# A helical minibinder for a Moraxella sensory transduction regulator

The target is a protein from Moraxella cuniculi annotated as a sensory transduction regulator, possibly just one domain of it. Its site is a face of beta strands bordered by loops, with the helical N-terminus nearby.

Target sequence: MKLLSKLKNLFSKNHQTATDEPAPISRQIMHYLDARKWQYEYHPANNEQALHELHHISLNLTDRQREWTCIFRINEKNQLVGLFAILPDIVPHSHFAPMIMAIANANRGVDFGSIEFSPADGIIHAKLSFDVEFAPLTDRLLDCYLHAATTLSELAQNLYDEVMNESEPSPILLDYLHYNDLTATDDGKQDSFFVPTEQYQ

The starting binder has 86 residues and two helices: EEEEEEELEEIEEEIRELKKKFRELVKELVILQDELEELLETGDGDDEEIEDLKEEIEELREELREIEKKIQKARKKEAKLREKGR

All structures and binding effects here, however plausible, are computed rather than measured. Each candidate makes replacements in the baseline, the best binder so far.

## The first helix and the strands

Engineered into the baseline, arginine 23 to valine, isoleucine 31 to phenylalanine and arginine 61 to phenylalanine greatly loosen predicted binding. No reliable pose emerges. The arginines formed salt bridges with target Glu67 and Asp121, which neither new residue can make, and phenylalanine may crowd target His43 and His56.

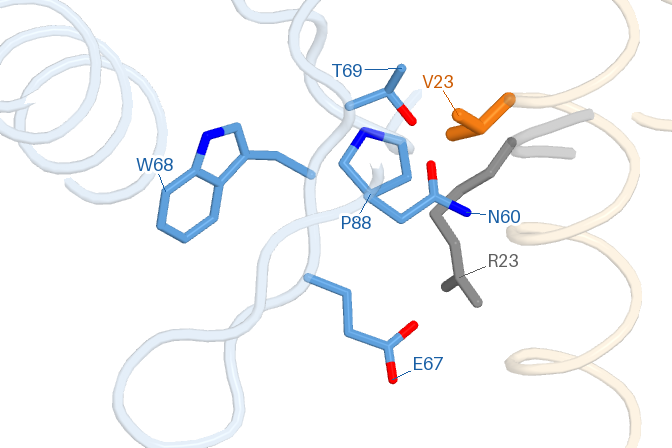
Arginine 23 to valine near target Asn60 and Glu67, with the old side chain gray, the new one orange and target residues blue. Throughout, dashed lines are the polar contacts of just the one model drawn; some don't hold up in repeat predictions, and the text doesn't count them.

With isoleucine 31 to threonine, aspartate 34 to arginine and glutamate 38 to threonine, the modelled hold loosens sharply, again without a trustworthy pose. Binder Asp34 paired with target Arg73, which an arginine would probably repel. Threonine may also be too short to keep Glu38's hydrogen bonds to the backbone of target Leu51 and His52.

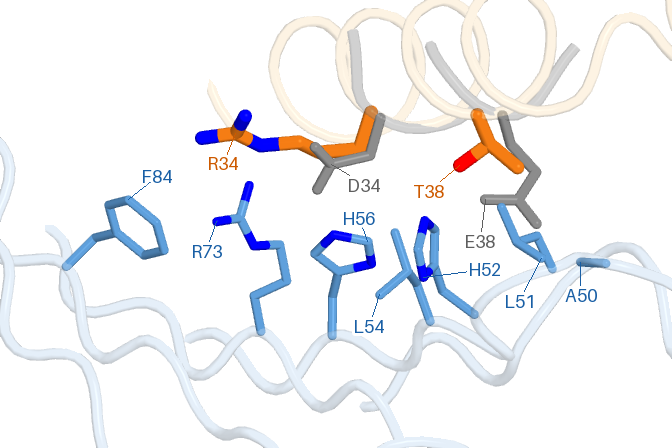
Aspartate 34 to arginine and glutamate 38 to threonine, laid onto the earlier pose near target Leu51, His52, His56 and Arg73.

Glutamate 28 to tyrosine and valine 30 to phenylalanine yield a binder predicted to grip more firmly. The glutamate had no stable partner, whereas tyrosine lies against target Leu7 and Phe11. Valine reached only target Ile71; phenylalanine adds Phe84, Ile86 and His125. Both rings plausibly bury more nonpolar surface, and this candidate becomes the baseline.

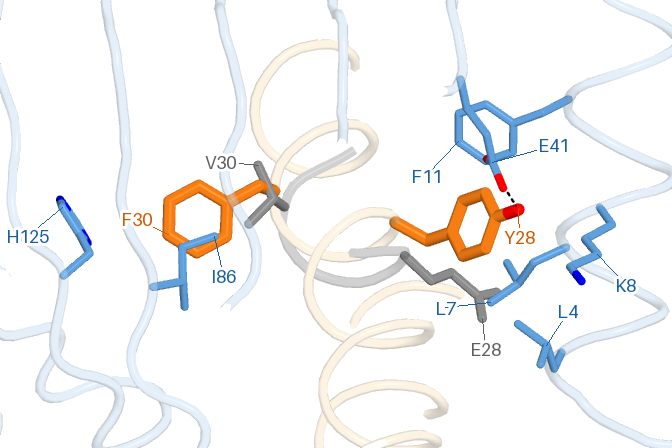
Valine 30 to phenylalanine and glutamate 28 to tyrosine, with target Leu7, Phe11, Ile86 and His125.

## The target's N-terminal helix and the flanking loops

Tyrosine 28 to leucine, glutamate 41 to lysine and glutamate 59 to aspartate leave predicted binding about as it is. Leucine only grazes target Leu7. Binder position 41 loses its hydrogen bond to target His52, and position 59 its contacts with target Leu3 and Lys6. These contacts seem dispensable, but the baseline stays.

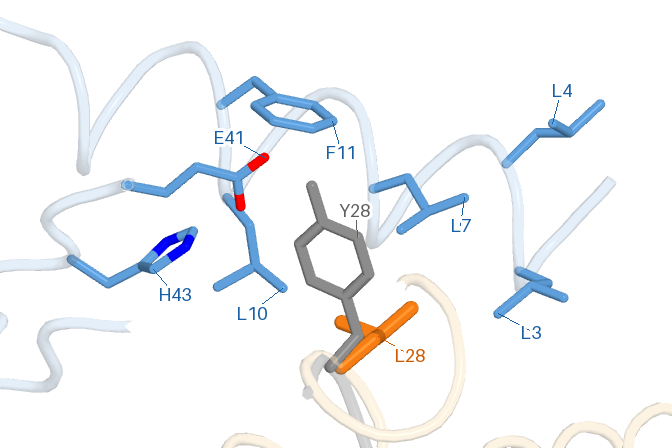
Tyrosine 28 to leucine beside target Leu7 and Phe11.

Introduced together, glutamate 56 to glutamine, glutamate 59 to isoleucine and arginine 61 to glutamine preserve computed binding. Salt bridges to target Lys6 and Asp121 disappear, while isoleucine keeps the contact with target Leu3. Exposed ion pairs compete with water, which may explain why losing them matters so little.

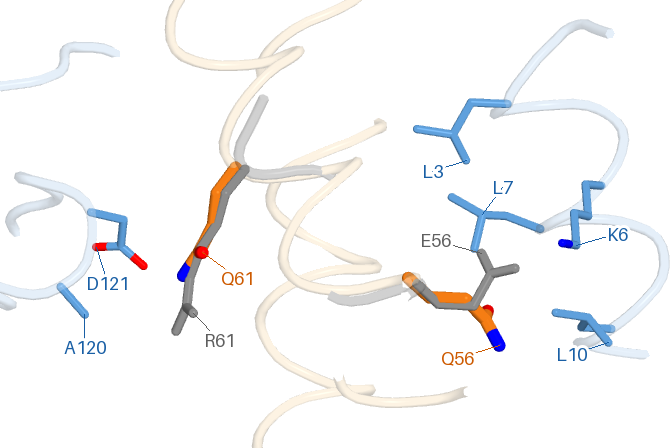
Arginine 61 to glutamine and glutamate 56 to glutamine, with target Lys6, Ala120 and Asp121.

With phenylalanine 22 to histidine, valine 26 to proline and glutamate 59 to threonine, the predicted hold loosens. Binder Phe22 covered target Pro88, Asp89, Ile90 and Ile123; the more polar histidine keeps only Ile90. Proline trades target Thr69 and Ile86 for Ile123 and may distort the helix. Threonine retains target Leu3, so the first two replacements are likelier causes.

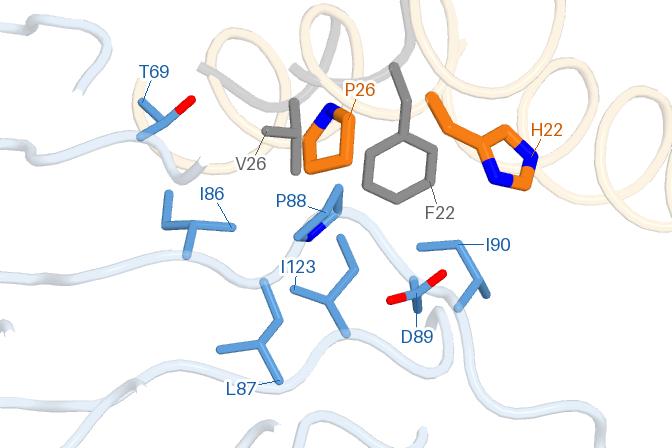
Phenylalanine 22 to histidine and valine 26 to proline, with target Thr69, Ile86, Pro88 and Ile90.

Leucine 25 to valine, leucine 60 to methionine and glutamate 63 to asparagine yield a binder expected to grip about as firmly. They give up contacts with target Leu4, Leu7 and Leu3, respectively, suggesting again that this helix tolerates looser packing.

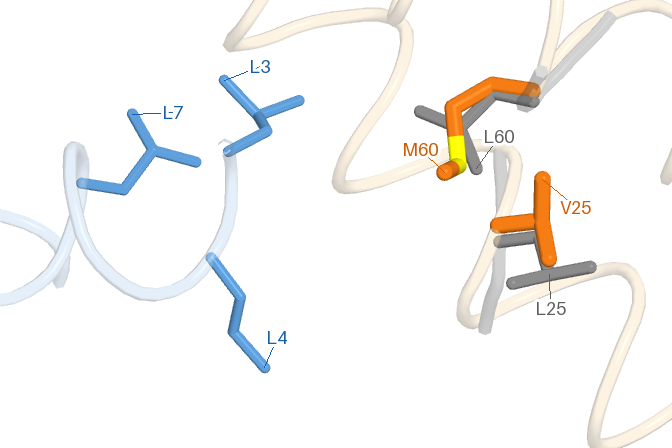
Leucine 25 to valine and leucine 60 to methionine, with target Leu3, Leu4 and Leu7.

Glutamate 56 to aspartate and arginine 65 to serine leave modelled binding essentially as it is. The shorter acid still pairs with target Lys6, and the arginine only brushed target Ile90 and Ala120. The baseline is kept.

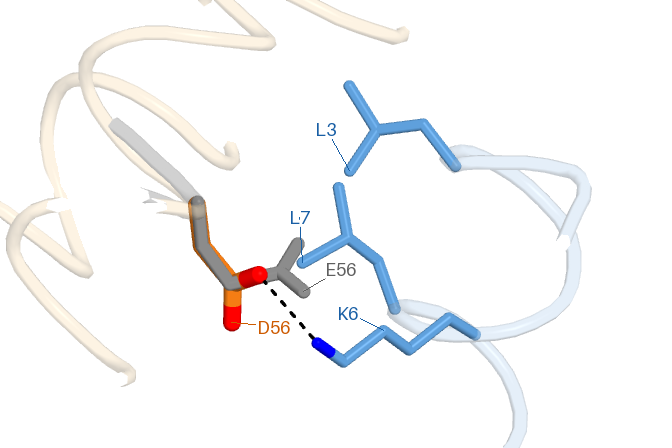
Glutamate 56 to aspartate beside target Lys6.

Built into the baseline, glutamine 33 to lysine, glutamate 35 to alanine and glutamate 68 to aspartate tighten predicted binding. Lysine turns a glancing contact with target Asp121 into a salt bridge. Alanine settles against target Ala50 and Leu51, and binder Glu38 gains backbone hydrogen bonds to target His52 and Glu53, perhaps because the loop can approach more closely. Binder Asp68 still faces the like charge of target Asp89. The credit cannot be divided, and all three replacements carry forward.

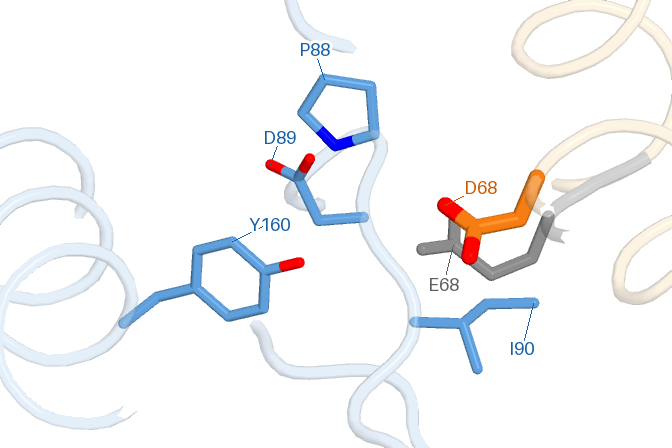
Glutamate 68 to aspartate near target Asp89 and Ile90.

With alanine 35 to valine and glutamate 59 to aspartate, the computed hold is unchanged. Valine exchanges target Ala50 and Leu51 for His52, while position 59 mostly withdraws from target Leu3. The loop apparently accepts either small nonpolar side chain.

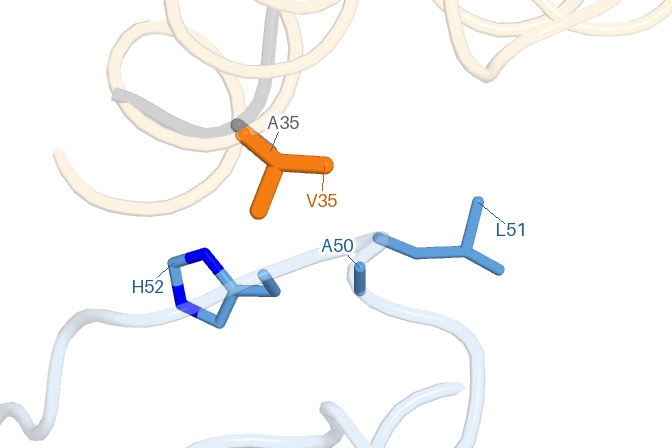
Alanine 35 to valine, with target Ala50, Leu51 and His52.

## The central strands and their margins

Tyrosine 28 to lysine, aspartate 34 to isoleucine and arginine 61 to glutamate yield a binder predicted to grip far less firmly. The pose shifts, and positions 28 and 61 lose their steady contacts. Isoleucine rests against target His56, Arg73 and Phe84, but lacks aspartate's hydrogen bond to His56 and salt bridge to Arg73. That loss probably matters, though the new glutamate may also be repelled by target Asp121.

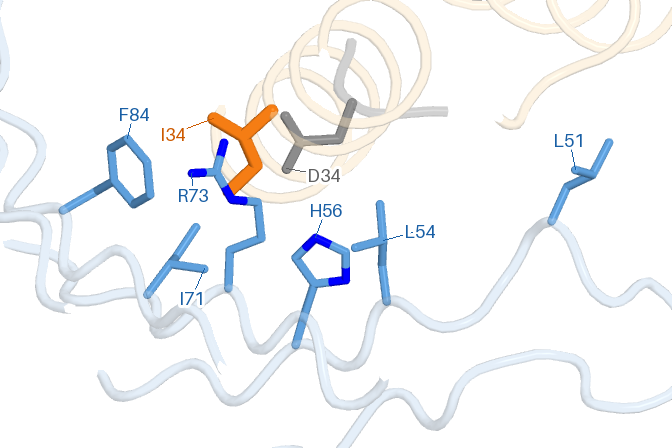
Aspartate 34 to isoleucine, with target His56, Arg73 and Phe84.

Glutamate 56 to isoleucine, lysine 69 to glutamate and lysine 77 to glutamate have no clear effect on predicted binding. Isoleucine trades the salt bridge with target Lys6 for faint contact with Leu7 and Leu10. Neither charge reversal involves a stable target contact.

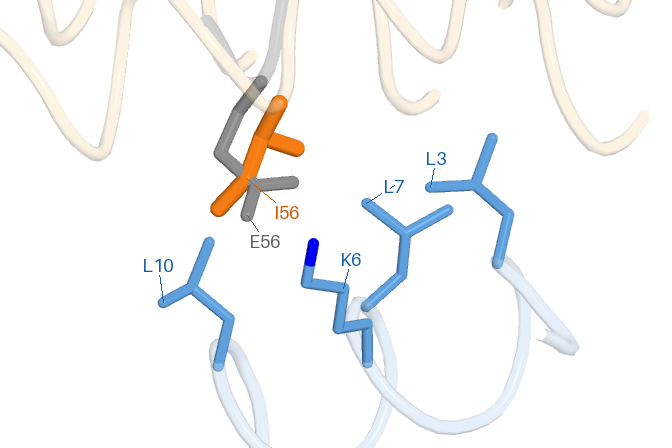
Glutamate 56 to isoleucine near target Lys6, Leu7 and Leu10.

Placed in the baseline, glutamate 24 to methionine, tyrosine 28 to isoleucine and aspartate 34 to tyrosine loosen modelled binding. Methionine removes an acid near target Glu41, and isoleucine keeps target Leu7 and Phe11. Suspicion therefore falls on Tyr34, which lies against target Arg73 and Phe84 without the aspartate's polar bonds.

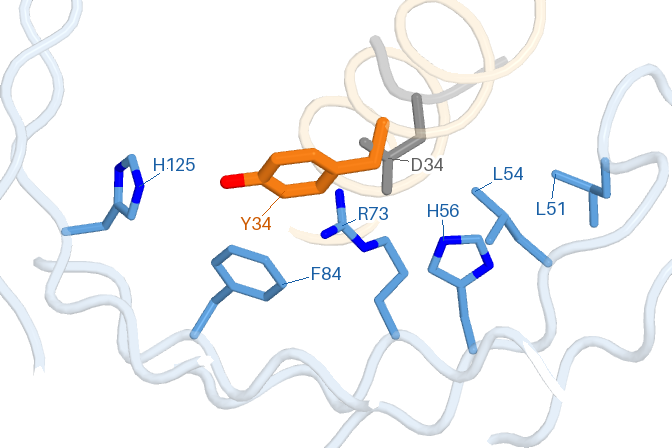
Aspartate 34 to tyrosine, with target His56, Arg73 and Phe84.

With isoleucine 31 to leucine, leucine 32 to serine and arginine 75 to lysine, the predicted hold tightens. Leucine keeps the same target partners, Phe11, His43 and His56. Serine largely releases Phe11, and lysine drops a salt bridge with target Asp89. Binder Phe30 gains target His56 and Phe84, but other contacts vanish, so the contacts do not clearly explain the improvement. This candidate becomes the baseline.

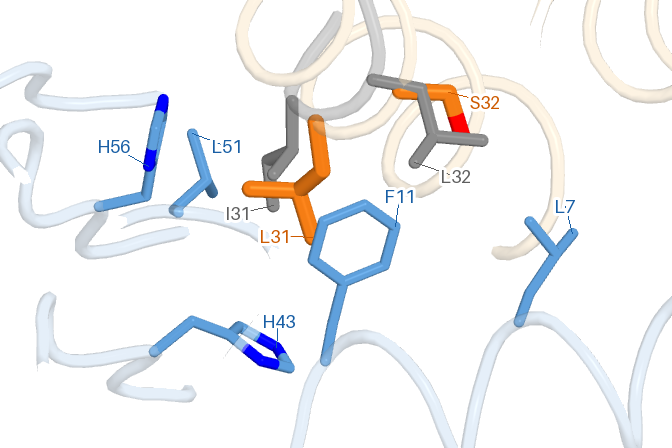
Isoleucine 31 to leucine and leucine 32 to serine, with target Phe11, His43 and His56.

Glutamate 13 to alanine and arginine 65 to leucine yield a binder expected to grip just as firmly. Position 13 has no steady partner either way, and leucine, like arginine, merely skims target Ile90.

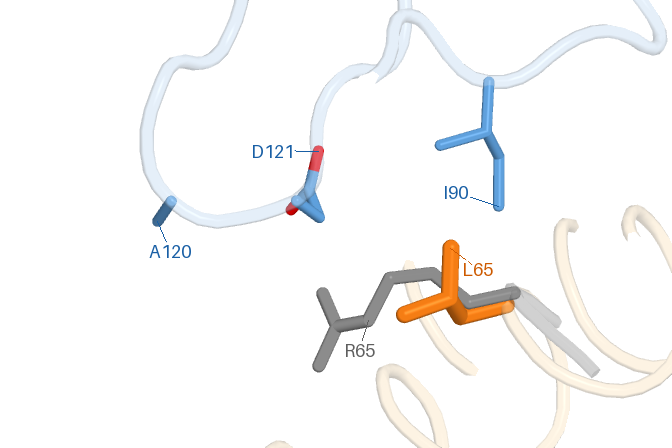
Arginine 65 to leucine near target Ile90 and Ala120.

Lysine 19 to tyrosine, tyrosine 28 to alanine and arginine 65 to lysine leave computed binding much as it is. Alanine surrenders nearly all packing against target Leu4, Leu7, Lys8 and Phe11, while Lys65 has no stable partner. The new Tyr19 reaches target Pro88 and may compensate, or the ring at 28 may simply contribute little.

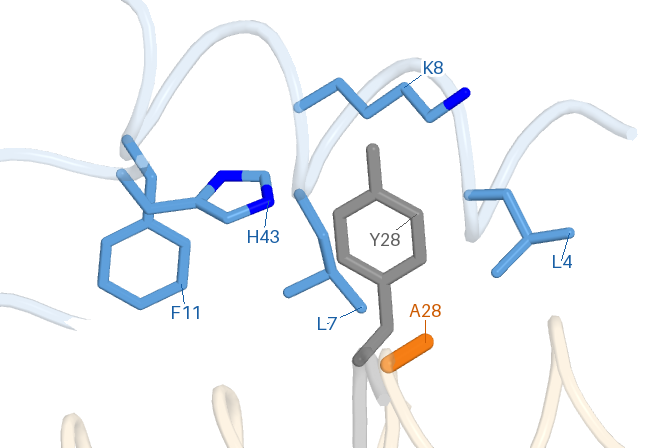
Tyrosine 28 to alanine, with target Leu4, Leu7, Lys8 and Phe11.

Engineered into the baseline, phenylalanine 30 to glutamate and leucine 31 to alanine loosen predicted binding. Glutamate loses target His56 and Phe84, placing a charge against Ile71 and Ile86 and near the acidic Asp121. Alanine keeps target Phe11 but loses both histidines. Poorer packing on the strands is the likely cause.

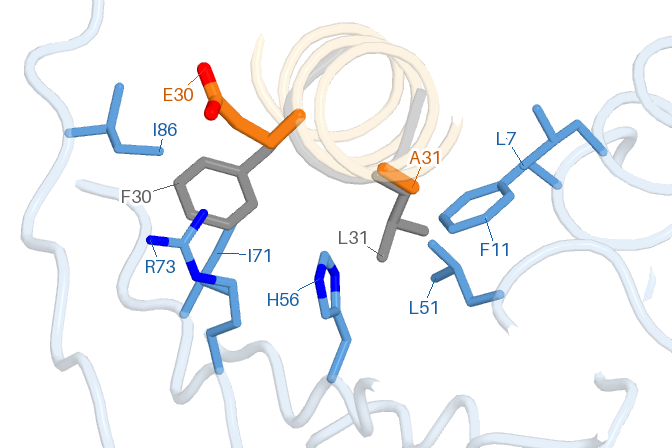
Phenylalanine 30 to glutamate and leucine 31 to alanine, with target Phe11, His56, Ile71 and Ile86.

## The whole interface

The best design is the baseline that introduced Leu31, Ser32 and Lys75, and it also carries Tyr28, Phe30, Lys33, Ala35 and Asp68. It is predicted to bind far better than the start, with a confidently modelled interface.

Final sequence: EEEEEEELEEIEEEIRELKKKFRELVKYLFLSKDALEELLETGDGDDEEIEDLKEEIEELREELREIDKKIQKAKKKEAKLREKGR

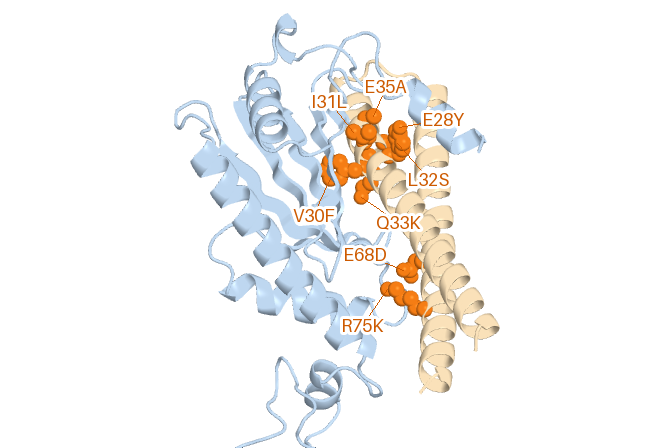
The final complex, with the target pale blue, the binder pale orange and side chains that differ from the start as orange spheres.

The predictions favor a first helix that lays nonpolar side chains across the target's strands, although grouped replacements make each assignment an inference. Binder position 30 suits phenylalanine over target Ile71, Phe84 and Ile86, and position 31 suits leucine or isoleucine against target His43 and His56. Phe22 covers the target loop around Pro88, with Val26 against target Thr69.

Around this core, the predictions favor binder Asp34 bonding to target His56 and Arg73; every candidate replacing it fares worse. They also favor a small nonpolar residue at 35, Glu38 reaching the backbone of the target loop around His52, and basic residues at 23 and 33 facing target Glu67 and Asp121. Position 28 and most of the second helix's contacts appear permissive. The changes to avoid are proline within the first helix, an acid at 30, shrinking 31, and a basic or hydrophobic side chain in place of Asp34.